# Fitting a minibinder to the loops of a fruit fly protein

A methionine sits in a loop of the target, its flexible, oily side chain surrounded in the sequence by serine, glutamate and aspartate. The target is the translationally-controlled tumor protein homolog of Drosophila pseudoobscura pseudoobscura, and its partner here is a helical minibinder of 68 residues.

Target sequence: MKIFKDIITGDEMFADTYKIKLVDDVVYEVYGKLISREGSEIKLEGANASAEEADEGTDTNVESGVDVVLNHRLVECFAFGDKKSYTLYLKDYMKKVLAKLAEKSPDQVDVFKTNMNKAMKDILGRFKELQFFTGESMDCDGMVALVEYREIDGQSIPVLMFFKHGLEEEKC

Starting binder: QLPNLSLKEFQEFYFIFYKRLRKNKKAEKLLKEYQHYFKELFRNPNDEKTRKELFQLIKELMEIEESQ

Every structure and outcome below comes from computation, not from measurement. Each mutant is built on the working design, the best one so far, and replaces it only if predicted to bind better.

## Helices 1 and 2 and the methionine loop

Relative to the starting binder, E12V weakens the predicted association with the target. The substitution trades a charged side chain in helix 1 for a small hydrophobic one. Neither version can be placed reliably on the target, so contacts offer no explanation. E12 stays.

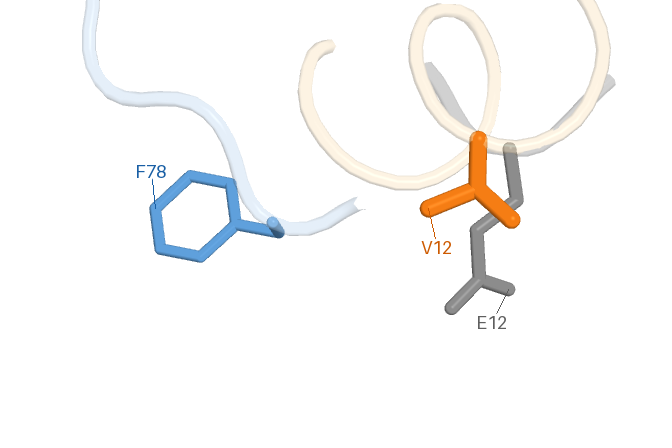
E12V near target F78, with the old side chain in gray, the new one in orange and the target residue in blue. In every panel, a dashed line is a polar contact in that particular model; some don't hold up in repeat predictions, and the text doesn't count them.

When the binder takes on E33R and E40R together, the result is an improvement in predicted binding. The binder now has a definable position on the target, although neither arginine, both in helix 2, holds a consistent contact. The site is rich in acidic residues, so replacing negative charge with positive may ease the approach. The pair shares the credit and enters the working design.

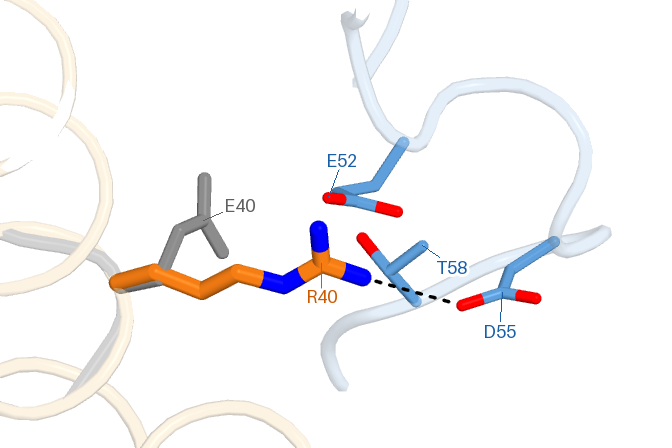
E40R with target E52, D55 and T58, the old binder superimposed on the new pose.

With Q35R, modelled binding improves over the working design. In helix 2, binder Q35 hydrogen-bonds to the backbone of target S137. Arginine keeps that bond and also lies against target S137 and M138, the loop methionine, suggesting that its longer hydrocarbon stem is useful here. The binder shifts as well: its R43 gains a salt bridge to target E63, while its K39 leaves M138. Q35R is carried forward.

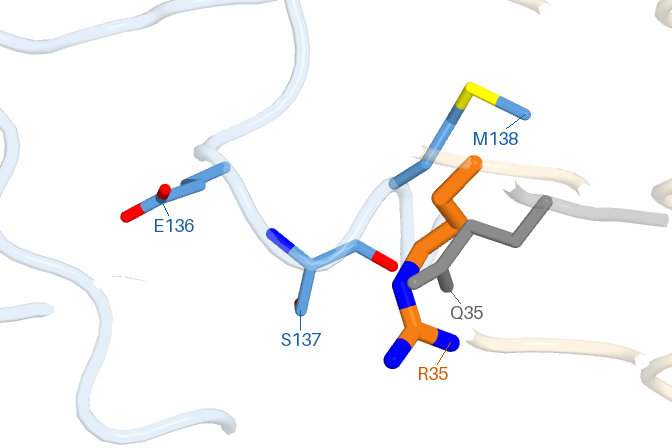
Q35R beside target E136, S137 and M138.

The Y14F substitution is roughly neutral for predicted affinity. Removing the hydroxyl from this helix 1 residue removes a hydrogen bond to the backbone of target S137, but the ring still rests on M138. As the pose adjusts, binder Y18 reaches target C140, binder F38 leaves target V75, and binder R43 exchanges target E63 for E41. The hydrogen bond appears dispensable, or else compensated. The working design keeps Y14.

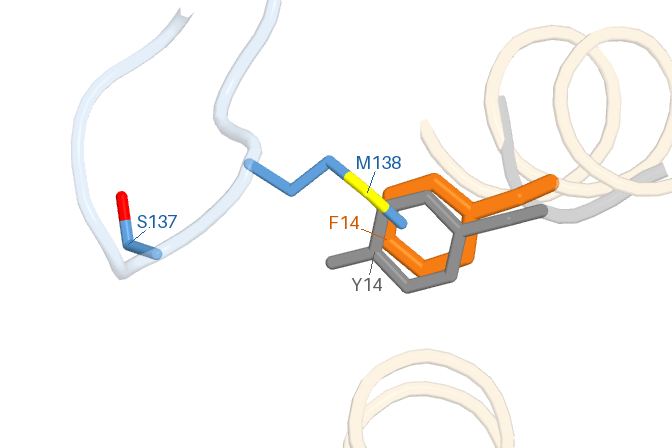
Y14F beside target S137 and M138.

## Helices 2 and 3 and the target's long acidic stretch

With E53K in place, the binder is expected to hold the target about as well as before. Binder E53, in helix 3, has no regular partner, whereas lysine touches and forms a salt bridge with the target's own E53. Binder K32 also reaches target L44, and binder R33 meets target A47 and the backbone of N48, but the bridge from binder R43 to target E63 disappears. New contacts need not add up to a better interface, and E53K is set aside.

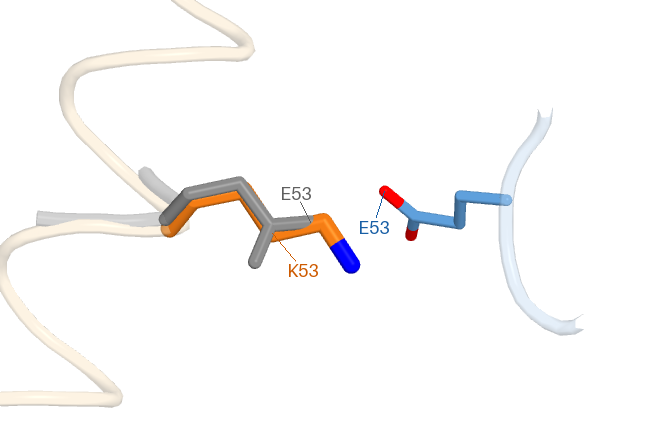
Binder substitution E53K with the target's E53.

Relative to the working design, L30K does little to alter the computed association. Neither leucine nor lysine at this helix 2 position engages the target steadily. The binder moves, bringing its H36 against target E56 and its R40 into salt bridges with target E45 and E52. Meanwhile binder F42 leaves target F78, and binder R43 leaves target E63. These changes may cancel out. L30 remains.

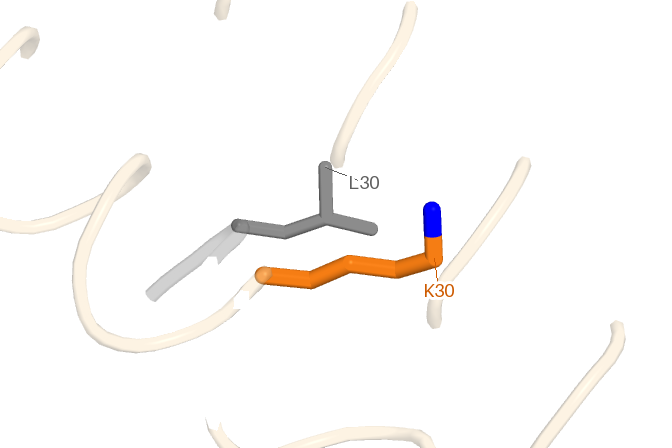
L30K, with no target residue near enough to be drawn.

Giving the binder R43T results in better predicted binding. This helix 2 arginine forms the salt bridge to target E63, and threonine makes no lasting contact in its place. Elsewhere, however, binder L7 settles against target F78 and binder F42 against target V75. A reasonable inference is that this hydrophobic packing outweighs the ion pair, since charged groups must compete with water for each other. R43T joins the working design.

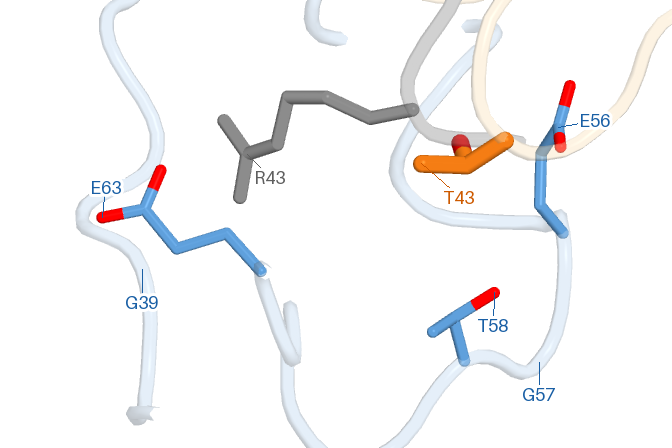
R43T with target G39, E56, G57, T58 and E63.

With K32L and K39Q together, modelled binding deteriorates sharply. These helix 2 lysines lie against target L44 and V75, respectively, a reminder that lysine offers a hydrocarbon chain as well as a charge. Without them, the binder has no reliable placement. Losing positive charge against an acidic target is a possible cause, but the effects of the two substitutions cannot be separated. Both lysines stay.

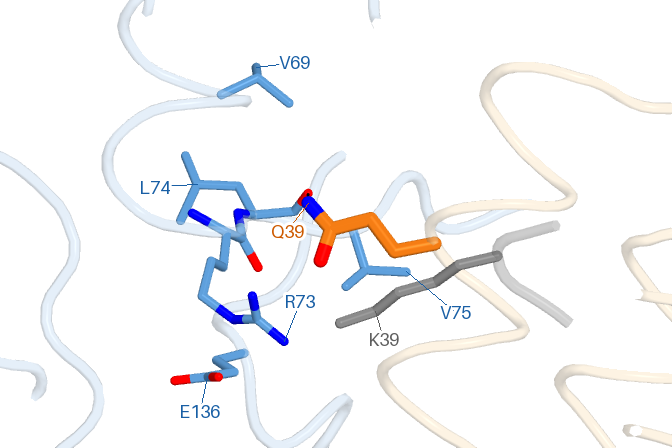
K39Q with target V69, R73, L74, V75 and E136.

The E53H substitution greatly reduces predicted affinity. Where the binder's glutamate has no stable partner, histidine touches target A51, and the binder adopts a different pose. Loss of the negative charge is an unlikely explanation by itself, because lysine is tolerated here in the earlier mutant. The local contact does not account for so large a drop, and E53H is discarded.

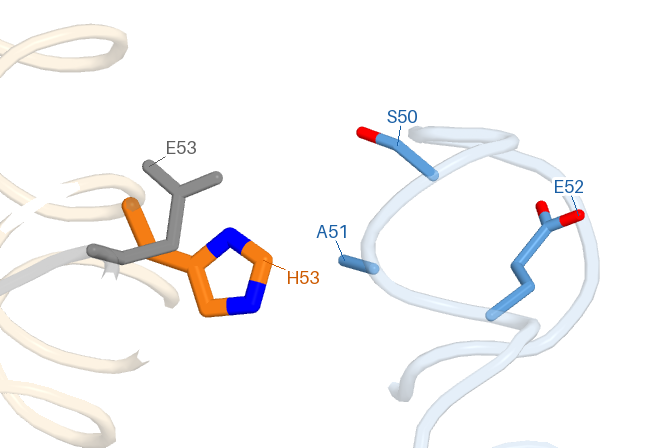
E53H near target S50, A51 and E52.

With K39V and E53K in place, the binder plausibly binds about the same, according to the prediction. Valine preserves the contact that binder K39 makes with target V75, and the previously unengaged position 53 now forms salt bridges with target E52 and E53. Binder K32 and R33 pair with target E45 and E52, respectively, while binder R35 stops resting on target S137. The added ion pairs bring no net benefit in this combination, and neither substitution is kept.

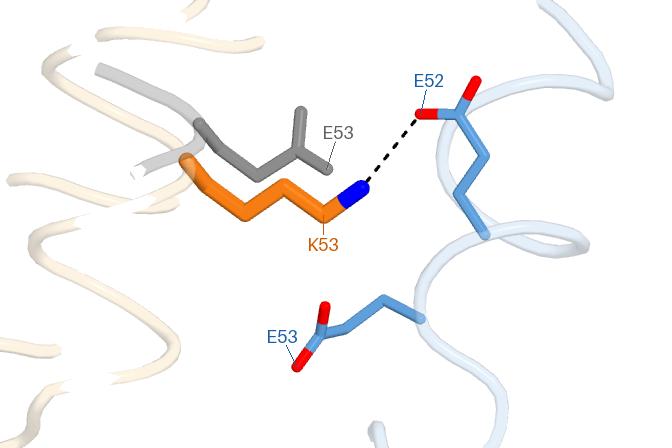
Binder substitution E53K with target E52 and E53.

Relative to the working design, D47R leaves the predicted association essentially unaltered. The aspartate, in a binder loop, has no persistent contact. Arginine lies along target D55, forms a salt bridge with it and hydrogen-bonds to the backbone of target E53. Binder Y14, K29 and H36 also gain contacts, with target S137, E45 and E52, respectively. But binder L7 and F38 lose their packing against target F78, as does binder Q11 against target C77, which may offset the gains. D47 is retained.

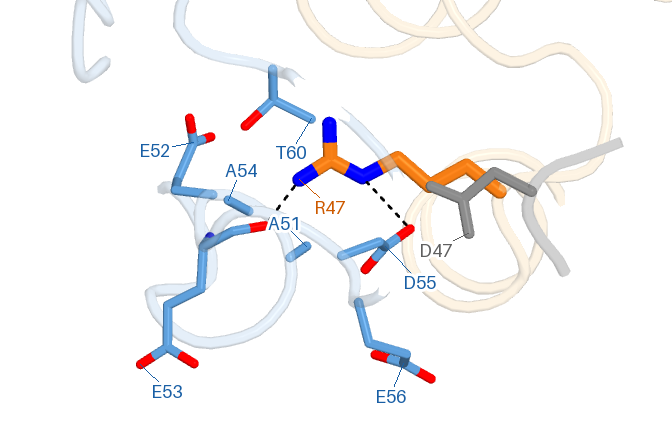
D47R with target A51 through E56 and T60.

Were the binder to take on R33E and R40E, the expected result would be weaker binding. In the working design, R33 rests against target L44 and A47, while R40 has no fixed partner. Neither restored glutamate holds a contact, and the pose changes. This agrees with the earlier, opposite exchange and suggests repulsion from the acidic target, though lost packing may also matter. Both arginines remain.

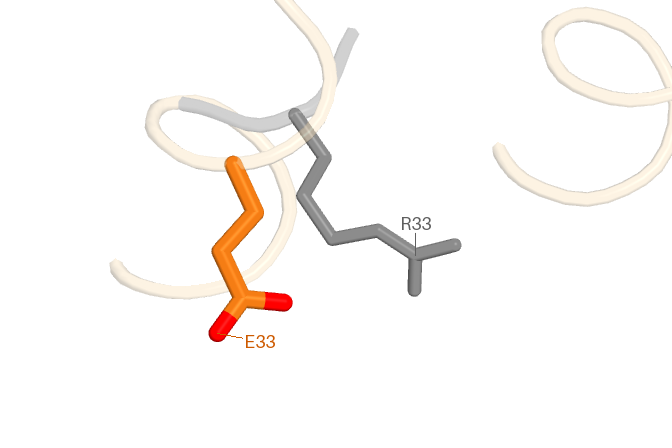
R33E, with the old binder superimposed on the new pose and no target residue near enough to be drawn.

## Around target F78 and the aspartates beyond M138

With F42I, computed binding improves. The phenylalanine in binder helix 2 touches target V75, E76 and F78, whereas isoleucine touches only F78. The smaller side chain may fit more comfortably while staying hydrophobic, but the contacts alone do not explain the gain. F42I is carried forward.

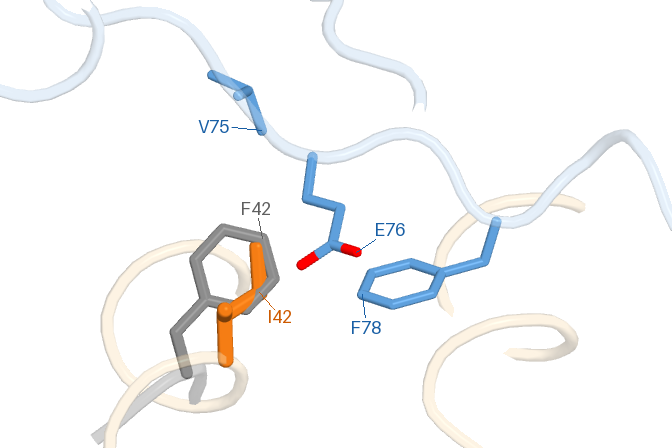
F42I with target V75, E76 and F78.

The Y18N and R22K substitutions together enhance predicted affinity. Binder Y18, in helix 1, lies against target D139 and hydrogen-bonds to it; asparagine only grazes target M138 and D139. In the following binder loop, R22 has no consistent partner, but lysine forms salt bridges with target D139 and D141. Since the binder's charge is unchanged, geometry is the likelier cause, perhaps because removing the ring lets the lysine approach. Neither substitution is tested alone, and both are kept.

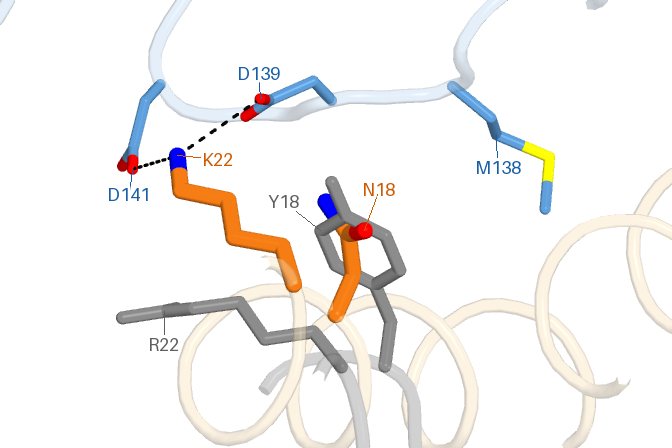
Y18N and R22K with target M138, D139 and D141.

With K8S and Y14T in place, the binder is predicted to bind far worse. Both shorten helix 1 side chains. Binder K8 lies across target F78 and A79; serine still touches F78 and hydrogen-bonds to its backbone, but loses A79. Threonine 14 keeps contact with target M138 but lacks tyrosine's bond to S137. Binder N18 gains hydrogen bonds to the backbone of target S137 and M138, and binder K39 reaches M138, yet binder F15 leaves target C77 and binder K22 loses its aspartate partners. Because Y14F gives up the same S137 bond without evident cost, the missing ring or the missing lysine is a likelier cause. Neither substitution is adopted.

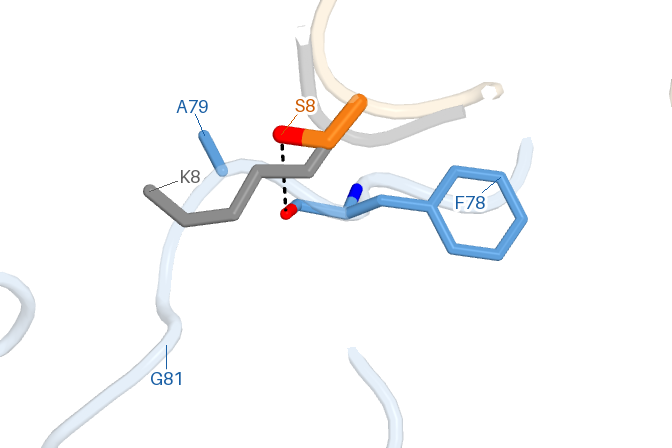
K8S with target F78, A79 and G81.

## The whole interface

The best design overall carries Y18N, R22K, E33R, Q35R, E40R, F42I and R43T. Its predicted binding is far better than that of the starting binder, and its interface is modelled with confidence.

Final binder: QLPNLSLKEFQEFYFIFNKRLKKNKKAEKLLKRYRHYFKRLITNPNDEKTRKELFQLIKELMEIEESQ

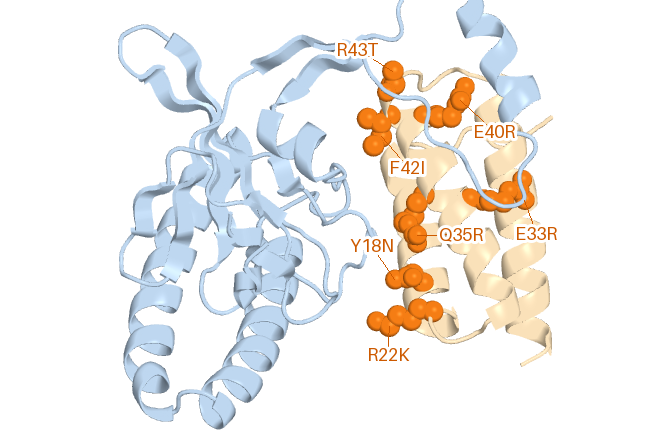
The final complex, with the target in pale blue, the binder in pale orange and side chains that differ from the start as orange spheres.

The predictions favor a binder that covers target M138 and the V75 to A79 loop with nonpolar surface. Binder Y14, F15 and F38 bring aromatic rings to M138, joined by the long side chain of R35. Binder L7, K8, F38 and I42 gather around target F78, with isoleucine preferred to phenylalanine at position 42. Binder Q11 supplies an amide for hydrogen bonds to the backbone of target E76 and F78. Along helix 2, binder K39 covers target V75, while binder R33 and H36 meet target L44.

Around this core, the predictions favor well-placed positive charge: binder K19 beside target D141, binder K22 beside D139 and D141 in company with a small polar residue at 18, and arginines over glutamates at 33 and 40. Charge does not help everywhere. Threonine is preferred to arginine at binder position 43, and extra salt bridges from 47 or 53 bring no predicted gain. The changes to avoid, as modelled, are valine at binder position 12 in the starting sequence, histidine at 53, the paired replacement of K32 and K39, and shortening K8 and Y14 together.